Designing a nanobody against a dinitrogenase iron-molybdenum cofactor biosynthesis protein

The target was a bacterial dinitrogenase iron-molybdenum cofactor biosynthesis domain-containing protein.

Target sequence: MKIAVATTDKITVNEHFGRTENFSIFVITSDGPVKVEEVGVEPLSTGNKNHPFDKERFQSIAEALKGCERVYVTKIGERPAAELKKIGIEPVVSQGEISSIGPEI

Starting nanobody, numbered sequentially along the chain: EVQLVESGGGVVQPGGSLRLSCVASRITSRSNPRAWYRQTPGNQRDWLATIGSKRSTFYADSVKGRFTVSRDNAKNTVYLQMNSLRPEDTALYYCRDFRGRYWGQGTLVTVSS

Predicted structure:
Amino acid sequence: MKIAVATTDKITVNEHFGRTENFSIFVITSDGPVKVEEVGVEPLSTGNKNHPFDKERFQSIAEALKGCERVYVTKIGERPAAELKKIGIEPVVSQGEISSIGPEI
Amino acid sequence: EVQLVESGGGVVQPGGSLRLSCVASRITSRSNPRAWYRQTPGNQRDWLATIGSKRSTFYADSVKGRFTVSRDNAKNTVYLQMNSLRPEDTALYYCRDFRGRYWGQGTLVTVSS
């Protein structure tokens, strides 16, 4: 199982889906999450809630998350969450340690 | 908690090689996956390479083909073989396992003429 995490400190889930410039990619194993990739992205939003959904940026982020079953973030808007689910990626809102992420939600 | 100690850093010319070591202090972490990161001043730590408990390996694009991660479980040690070093590889290098909650002191690699 492959997952993506929005993180700047590399030890906790600490970034908003729309603001992150980066995702850390892990494989969930019996030994816990194992880091396998780091992917840079253009942020989906500028923080302005009145901006329309940027389909092109979302598509770029979705390509960066290809093969991930879940994405762990501190926050995510309704539209991006819905779009992720359409492509088979479950958004998980969390603020905990990455080491605590397991196969079950 | 697992304590990891990085060593093997030094000064090397461009094109040179170094081998870094990451020794774990506890036997229960002997086979755990470990990863190498590096950091330059004012920047976040960048992931470089991971080695799994069954010796599967993963690399960041920036080091793929030049760096090789390996492990010797009898010595509780993970290695990073760094070849074809460039000035931009100058950094403080860290090793972590995936249960770690802190960063160690790291080992410094300087690539300069």

Every structure and binding outcome described here was predicted by modeling the nanobody with its target, and none was measured.

The first trial, F58Y+F98E, ranked lower than the starting design, which remained the template. The binder's F58, in CDR2, had rested against target V36, while F98 in CDR3 lay across target F26, P33, V34 and K35. The variant could not be placed reliably on the target. Glutamate probably suited that largely nonpolar patch poorly, although the new tyrosine may have contributed.

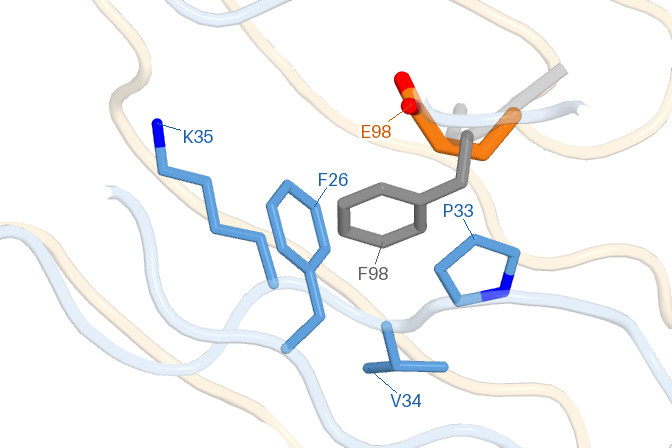
F98E is shown with the old side chain in gray, the new one in orange, and target F26, P33, V34 and K35 in blue. These views use one predicted model apiece and draw its polar contacts as dashes; the text follows the consensus of the predictions, so the two can differ.

P33A+T50P underperformed in silico. The binder's P33, in CDR1, had sat against target D31 and V34, and T50 in CDR2 had leaned on target K35 and hydrogen-bonded to its backbone. No dependable complex emerged. Proline has no hydroxyl for such a bond and alanine offers less surface than a proline ring, so either mutation could have been responsible.

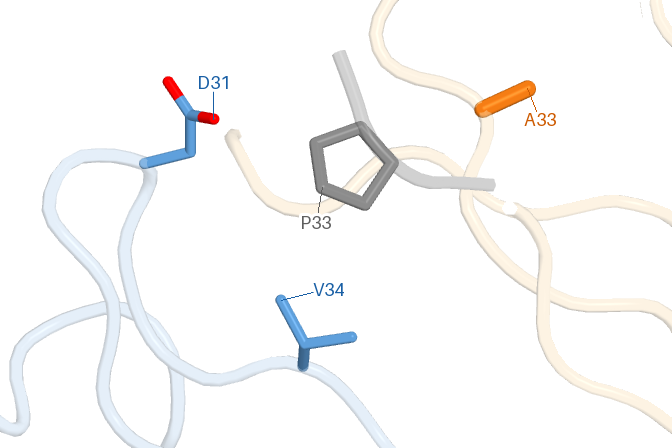
P33A, overlaid on the template's pose, is shown with target D31 and V34.

T50I+R99I was predicted to be damaging, and its binding position was uncertain. Isoleucine kept the branched shape of the binder's T50 but lacked a polar group to offer the backbone of target K35. R99 in CDR3 had only grazed target S99, which made position 50 the likelier cause, though the trial did not separate them.

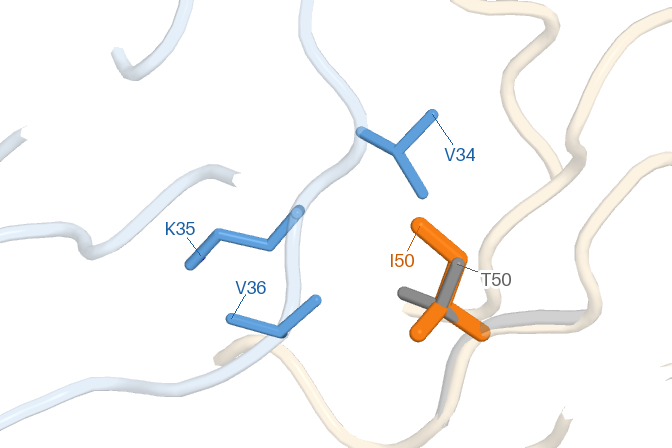
T50I is laid onto the template's pose beside target V34, K35 and V36.

With S53M+F98K, the nanobody was expected to be a weaker binder. Methionine removed the CDR2 hydroxyl that had been positioned to hydrogen-bond with target D31, and lysine put a flexible, charged chain where a ring had met the patch around target F26. Both were plausible costs, but the modeling gave no clear arrangement in which to check them.

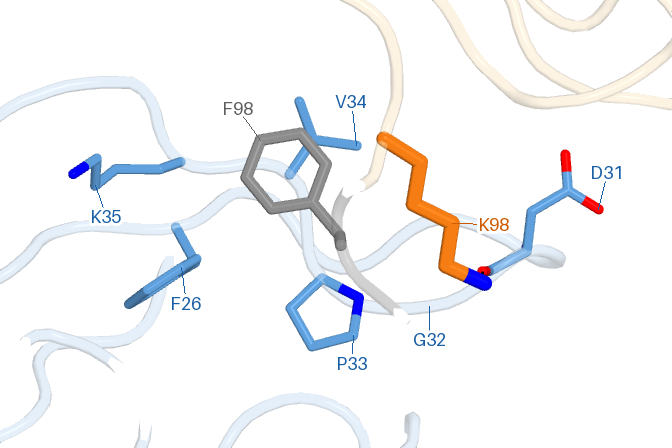
F98K appears with target F26 and the stretch from D31 to K35.

F58M+R96L ranked below the template. The binder exchanged its flat ring against target V36 for a flexible methionine, while R96 in CDR3, which had only brushed target I11, became nonpolar. Without a trustworthy placement for the variant, the contacts could not show which mutation mattered.

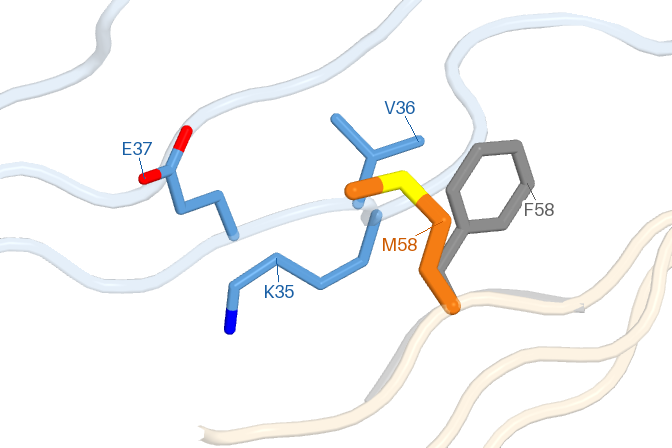
F58M is superimposed on the template's pose near target K35, V36 and E37.

T50W, made alone, was expected to reduce affinity. A small side chain that had fitted against target K35, at a position that bonded to its backbone, gave way to a bulky double ring, and the complex became poorly defined. Crowding, loss of the hydrogen bond or both could account for this.

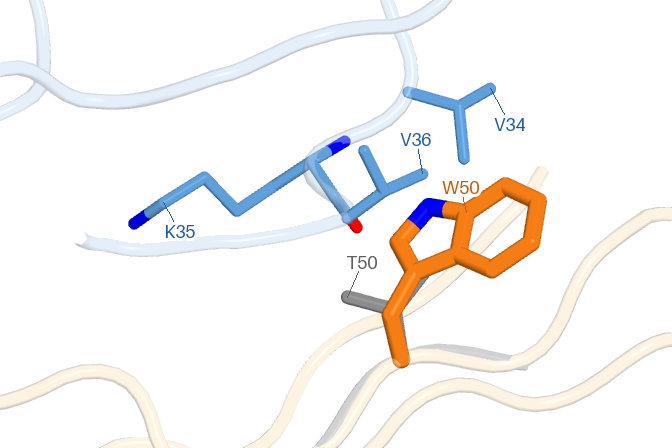
T50W is drawn on the template's pose with target V34, K35 and V36.

Next came T50N+G100S, which underperformed in silico and yielded no convincing complex. Asparagine is polar, but its different shape and reach may not have reproduced threonine's bond to the backbone of target K35. The binder's G100, in CDR3, had made only glancing contact with target I11, yet a side chain there could also have altered the loop.

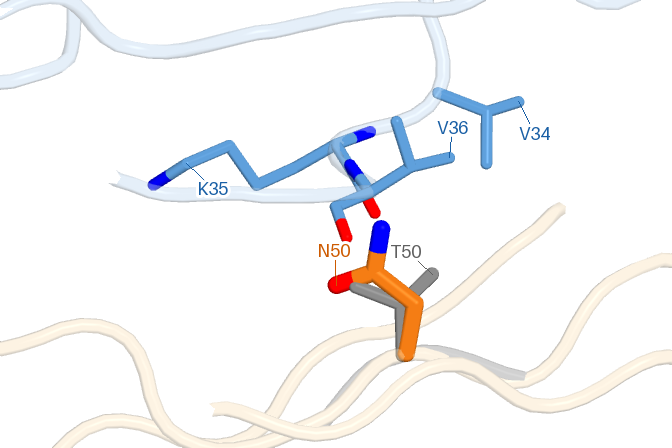
T50N is overlaid on the template's pose next to target V34, K35 and V36.

G100N by itself ranked lower too, again with no settled placement. The glycine's faint contact with target I11 did little to explain this. Glycine permits backbone angles and tight spacing that other residues resist, so CDR3 may have relied on it for shape.

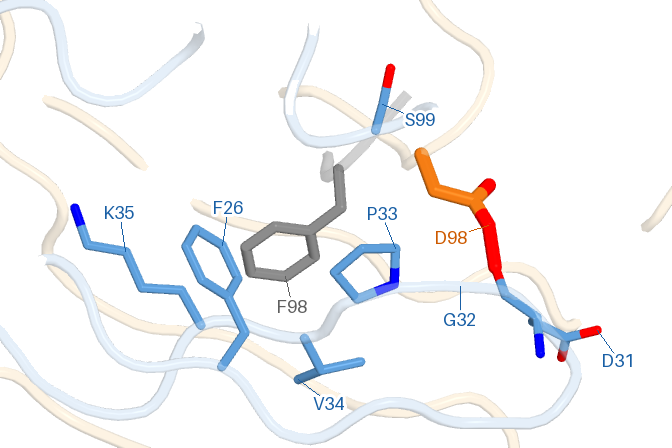
G100N is laid onto the template's pose, with no target residue close enough to draw.

R55G+F98D was predicted to be damaging. The binder's R55, in CDR2, had no lasting contact to lose, whereas aspartate replaced the ring beside target F26 and V34 with a negative charge not far from target D31. Position 98 was the more obvious suspect, but the variant's binding geometry was unresolved and the glycine could have loosened CDR2.

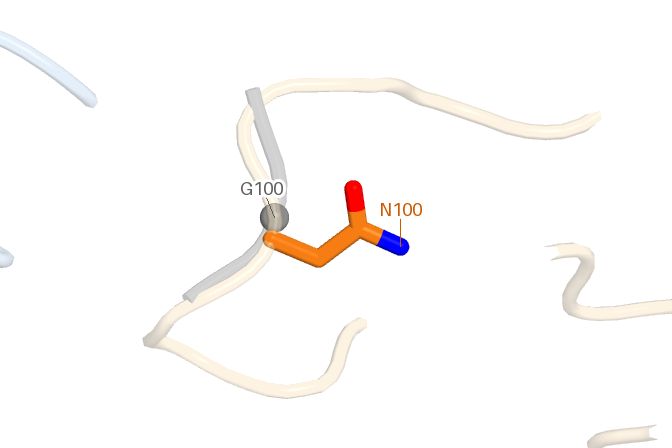
F98D is shown with target F26, D31 through K35, and S99.

S31P+F58W outperformed the starting design in silico and became the template. The binder's W58 kept the contact with target V36 and also reached V34, suggesting that the larger ring covered this nonpolar part of the strand better. Binder position 31, in CDR1, had no persistent target contact before or after, though proline may have stiffened the loop, so the gain belonged to the pair. Elsewhere, the binder's F98 lost contact with target P33.

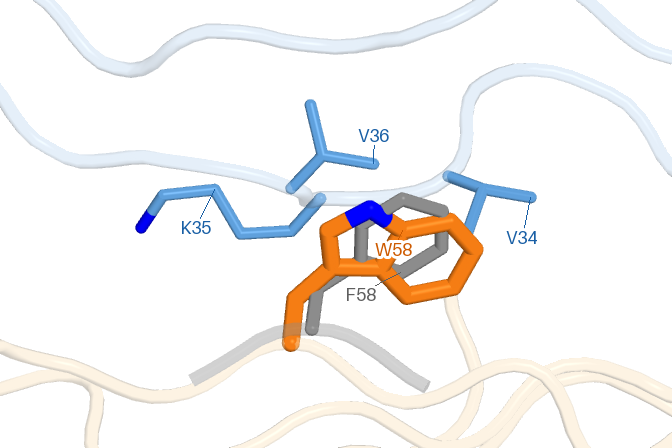
F58W appears beside target V34, K35 and V36.

R96L, now alone and on the new template, was expected to enhance affinity and was carried forward. The binder's R96 had by this point settled against target I11, and leucine kept that contact with an uncharged side chain, probably a better match for isoleucine. Framework residue W103 also came to rest on I11, while the binder's F98 left target F26, V34 and K35 for D31. The earlier result with F58M+R96L may therefore have reflected the methionine or the different template.

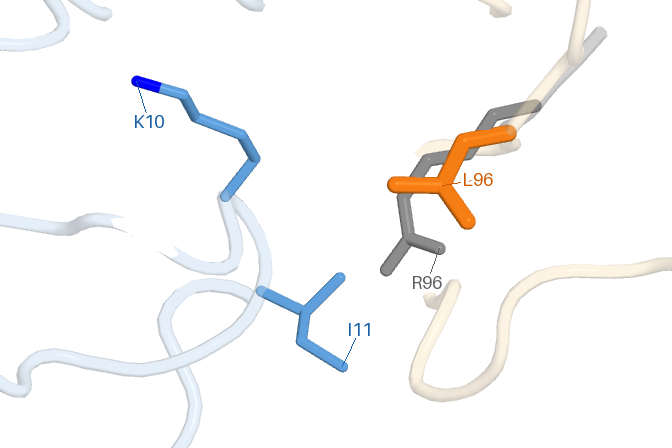
R96L is shown with target K10 and I11.

T50S+F98Y ranked lower and was not kept. The binder's S50 preserved the hydrogen bond to the backbone of target K35 but, lacking threonine's methyl group, no longer nestled against that residue. Y98 lay on target F26, P33 and K35, whereas F98 had been on D31 and G32. Binder R30 gained a salt bridge and S53 a packing contact with target D31, and binder Y37 gained a hydrogen bond to K35, while binder Q44 lost its bond to target K10. The new contacts evidently did not make up for what had changed.

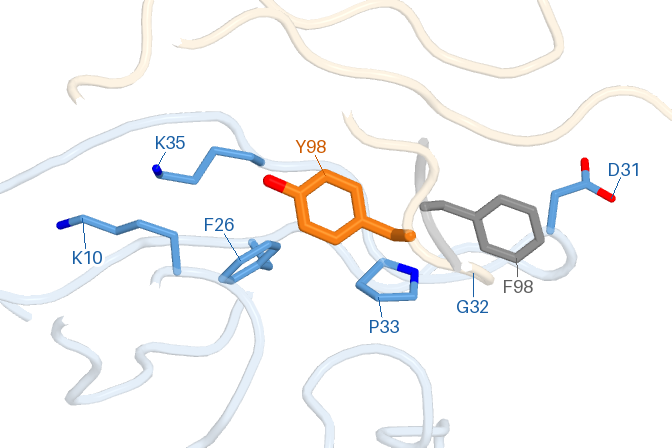
F98Y is drawn among target K10, F26, D31, G32, P33 and K35.

F98S+R101K ranked far higher and became the template. Where F98 had pressed against target D31 and G32, the small serine hydrogen-bonded to the backbone of D31, and the neighboring binder residue R99 gained a bond to the backbone of target S30. K101, also in CDR3, retained arginine's packing and salt bridge with target E97. The contacts pointed to a better polar fit between CDR3 and this target loop, although neither mutation was tested alone.

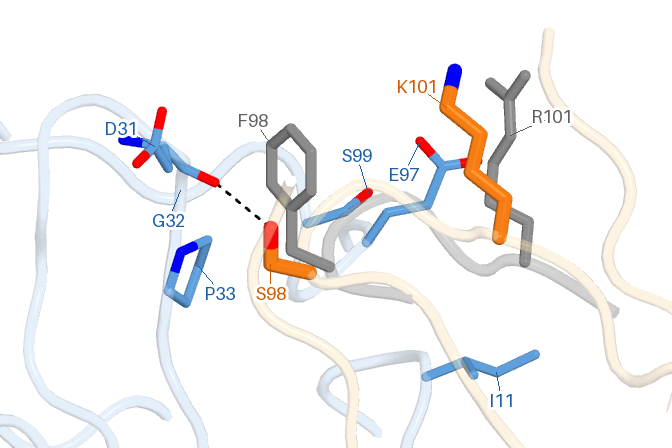
F98S+R101K is shown with target I11, D31, G32, P33, E97 and S99.

S98D was expected to weaken binding. Aspartate lost serine's hydrogen bond to the backbone of target D31 and merely skimmed target D31, G32, P33 and S99. The binder's R99 also lost its hold on target S30 and D31. A charged aspartate side chain cannot donate a hydrogen bond and may have been repelled by D31, in keeping with the earlier pairs that put an acid at position 98.

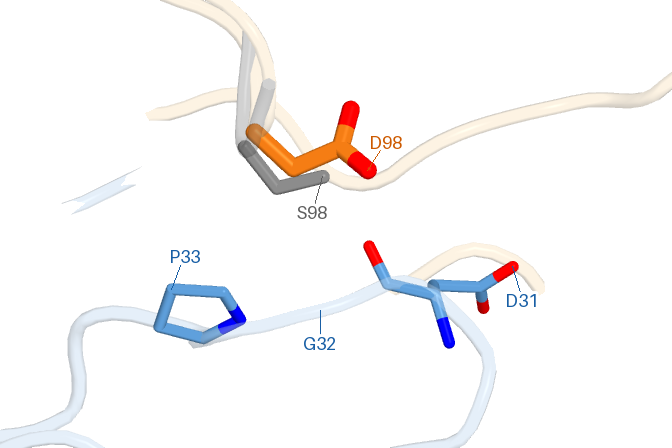
S98D appears next to target D31, G32 and P33.

R99K was predicted to be tolerated, ranking about level with the template, which kept its arginine. The binder's K99 still lay against target D31 but made no hydrogen bond to the backbone of target S30. That bond therefore seemed dispensable, at least while a long, positive side chain stayed beside the acidic D31.

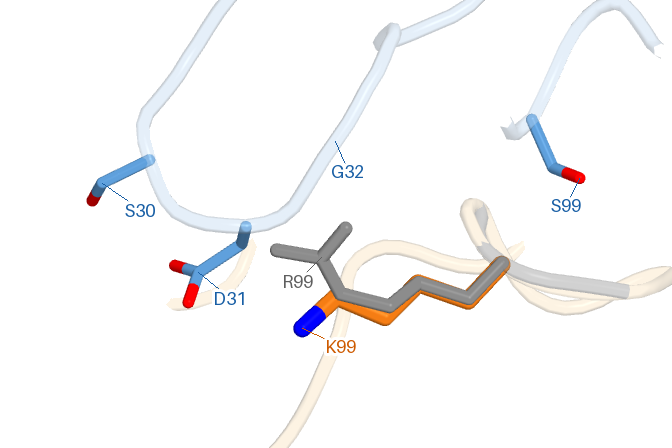
R99K is shown with target S30, D31, G32 and S99.

A35V underperformed by a wide margin in silico. This CDR1 position had only marginal contact with target K35 as either alanine or valine, and the differences appeared elsewhere. Binder Y37 gained a hydrogen bond to K35, but L96 came away from target I11, and S98 and R99 lost their bonds to the backbone of target D31 and S30. The branched valine may have taken up room that CDR3 needed to sit against the target.

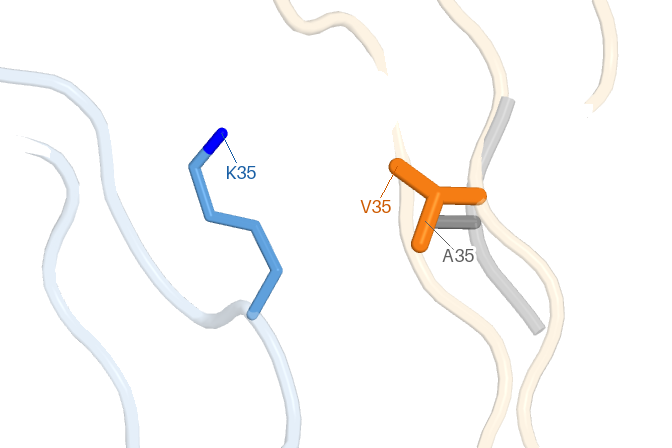
The binder's A35V is drawn beside target K35.

P33G+R99Y was expected to give a much weaker binder and was not carried forward. The nanobody shifted on the target. Its G33 made a backbone hydrogen bond to target E97 in place of proline's contacts with D31 and V34, and Y99 found no stable partner after arginine's contacts with target S30 and D31 were gone. Binder Q44 and S53 lost their hydrogen bonds to target K10 and D31, and W58 left V34. Both replaced residues had rested on D31, so removing them together may have unseated that part of the interface.

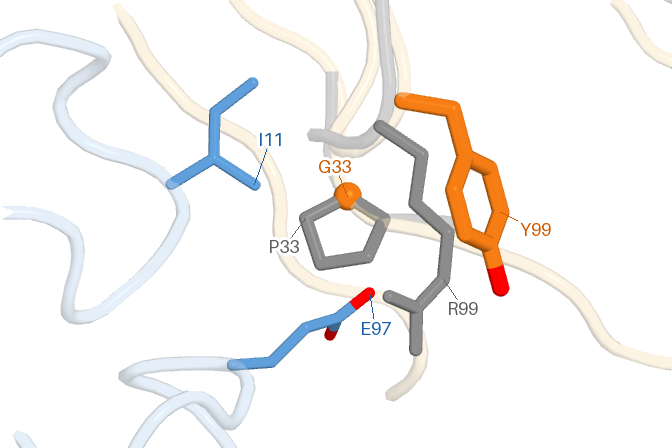
P33G+R99Y is shown with target I11 and E97, with the old binder laid onto the new pose.

The best design overall was S31P+F58W+R96L+F98S+R101K, which ranked far higher than the start and had a confidently predicted interface.

Final nanobody: EVQLVESGGGVVQPGGSLRLSCVASRITSRPNPRAWYRQTPGNQRDWLATIGSKRSTWYADSVKGRFTVSRDNAKNTVYLQMNSLRPEDTALYYCLDSRGKYWGQGTLVTVSS

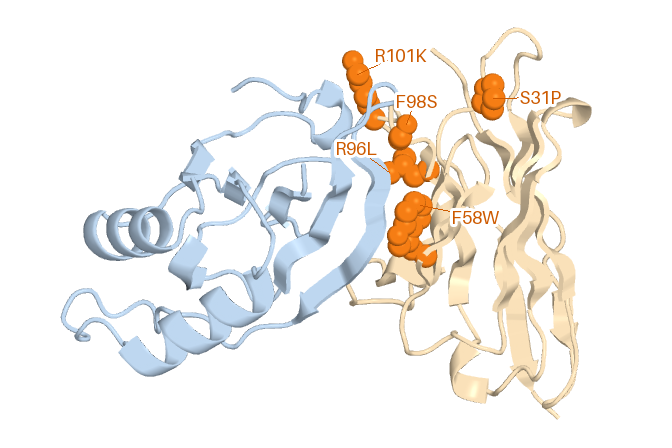
The whole final complex is shown with the target in pale blue, the binder in pale orange, and side chains that differ from the start as orange spheres.

Against this target, the predictions favored a binder that covered the strand from V34 to E37 with large aromatic side chains and bonded to its backbone. Binder W47 lay along target K35, V36 and E37, W58 spanned V34 and V36, and T50 supplied the hydrogen bond to K35. Threonine's mix of small size, hydroxyl and methyl seemed to suit that spot, since every variant replacing it ranked lower, though only T50W did so in isolation. At the target loop from T8 to I11, nonpolar leucine was preferred to arginine at binder position 96, with framework residues Y37, Q44 and W103 completing the contact.

At the target loop around D31, the favored design used a small hydrogen-bonding serine at binder position 98 and a long, positive side chain at 99, where arginine and lysine did about equally well. Binder R30, P33 and S53 also engaged D31, and a positive residue at 101 paired with target E97. The predictions argued against charge at binder position 98, most directly aspartate, against bulk at 50, and against replacing P33 and R99 together. They also favored keeping the binder's A35 and G100 small, even though both hardly met the target.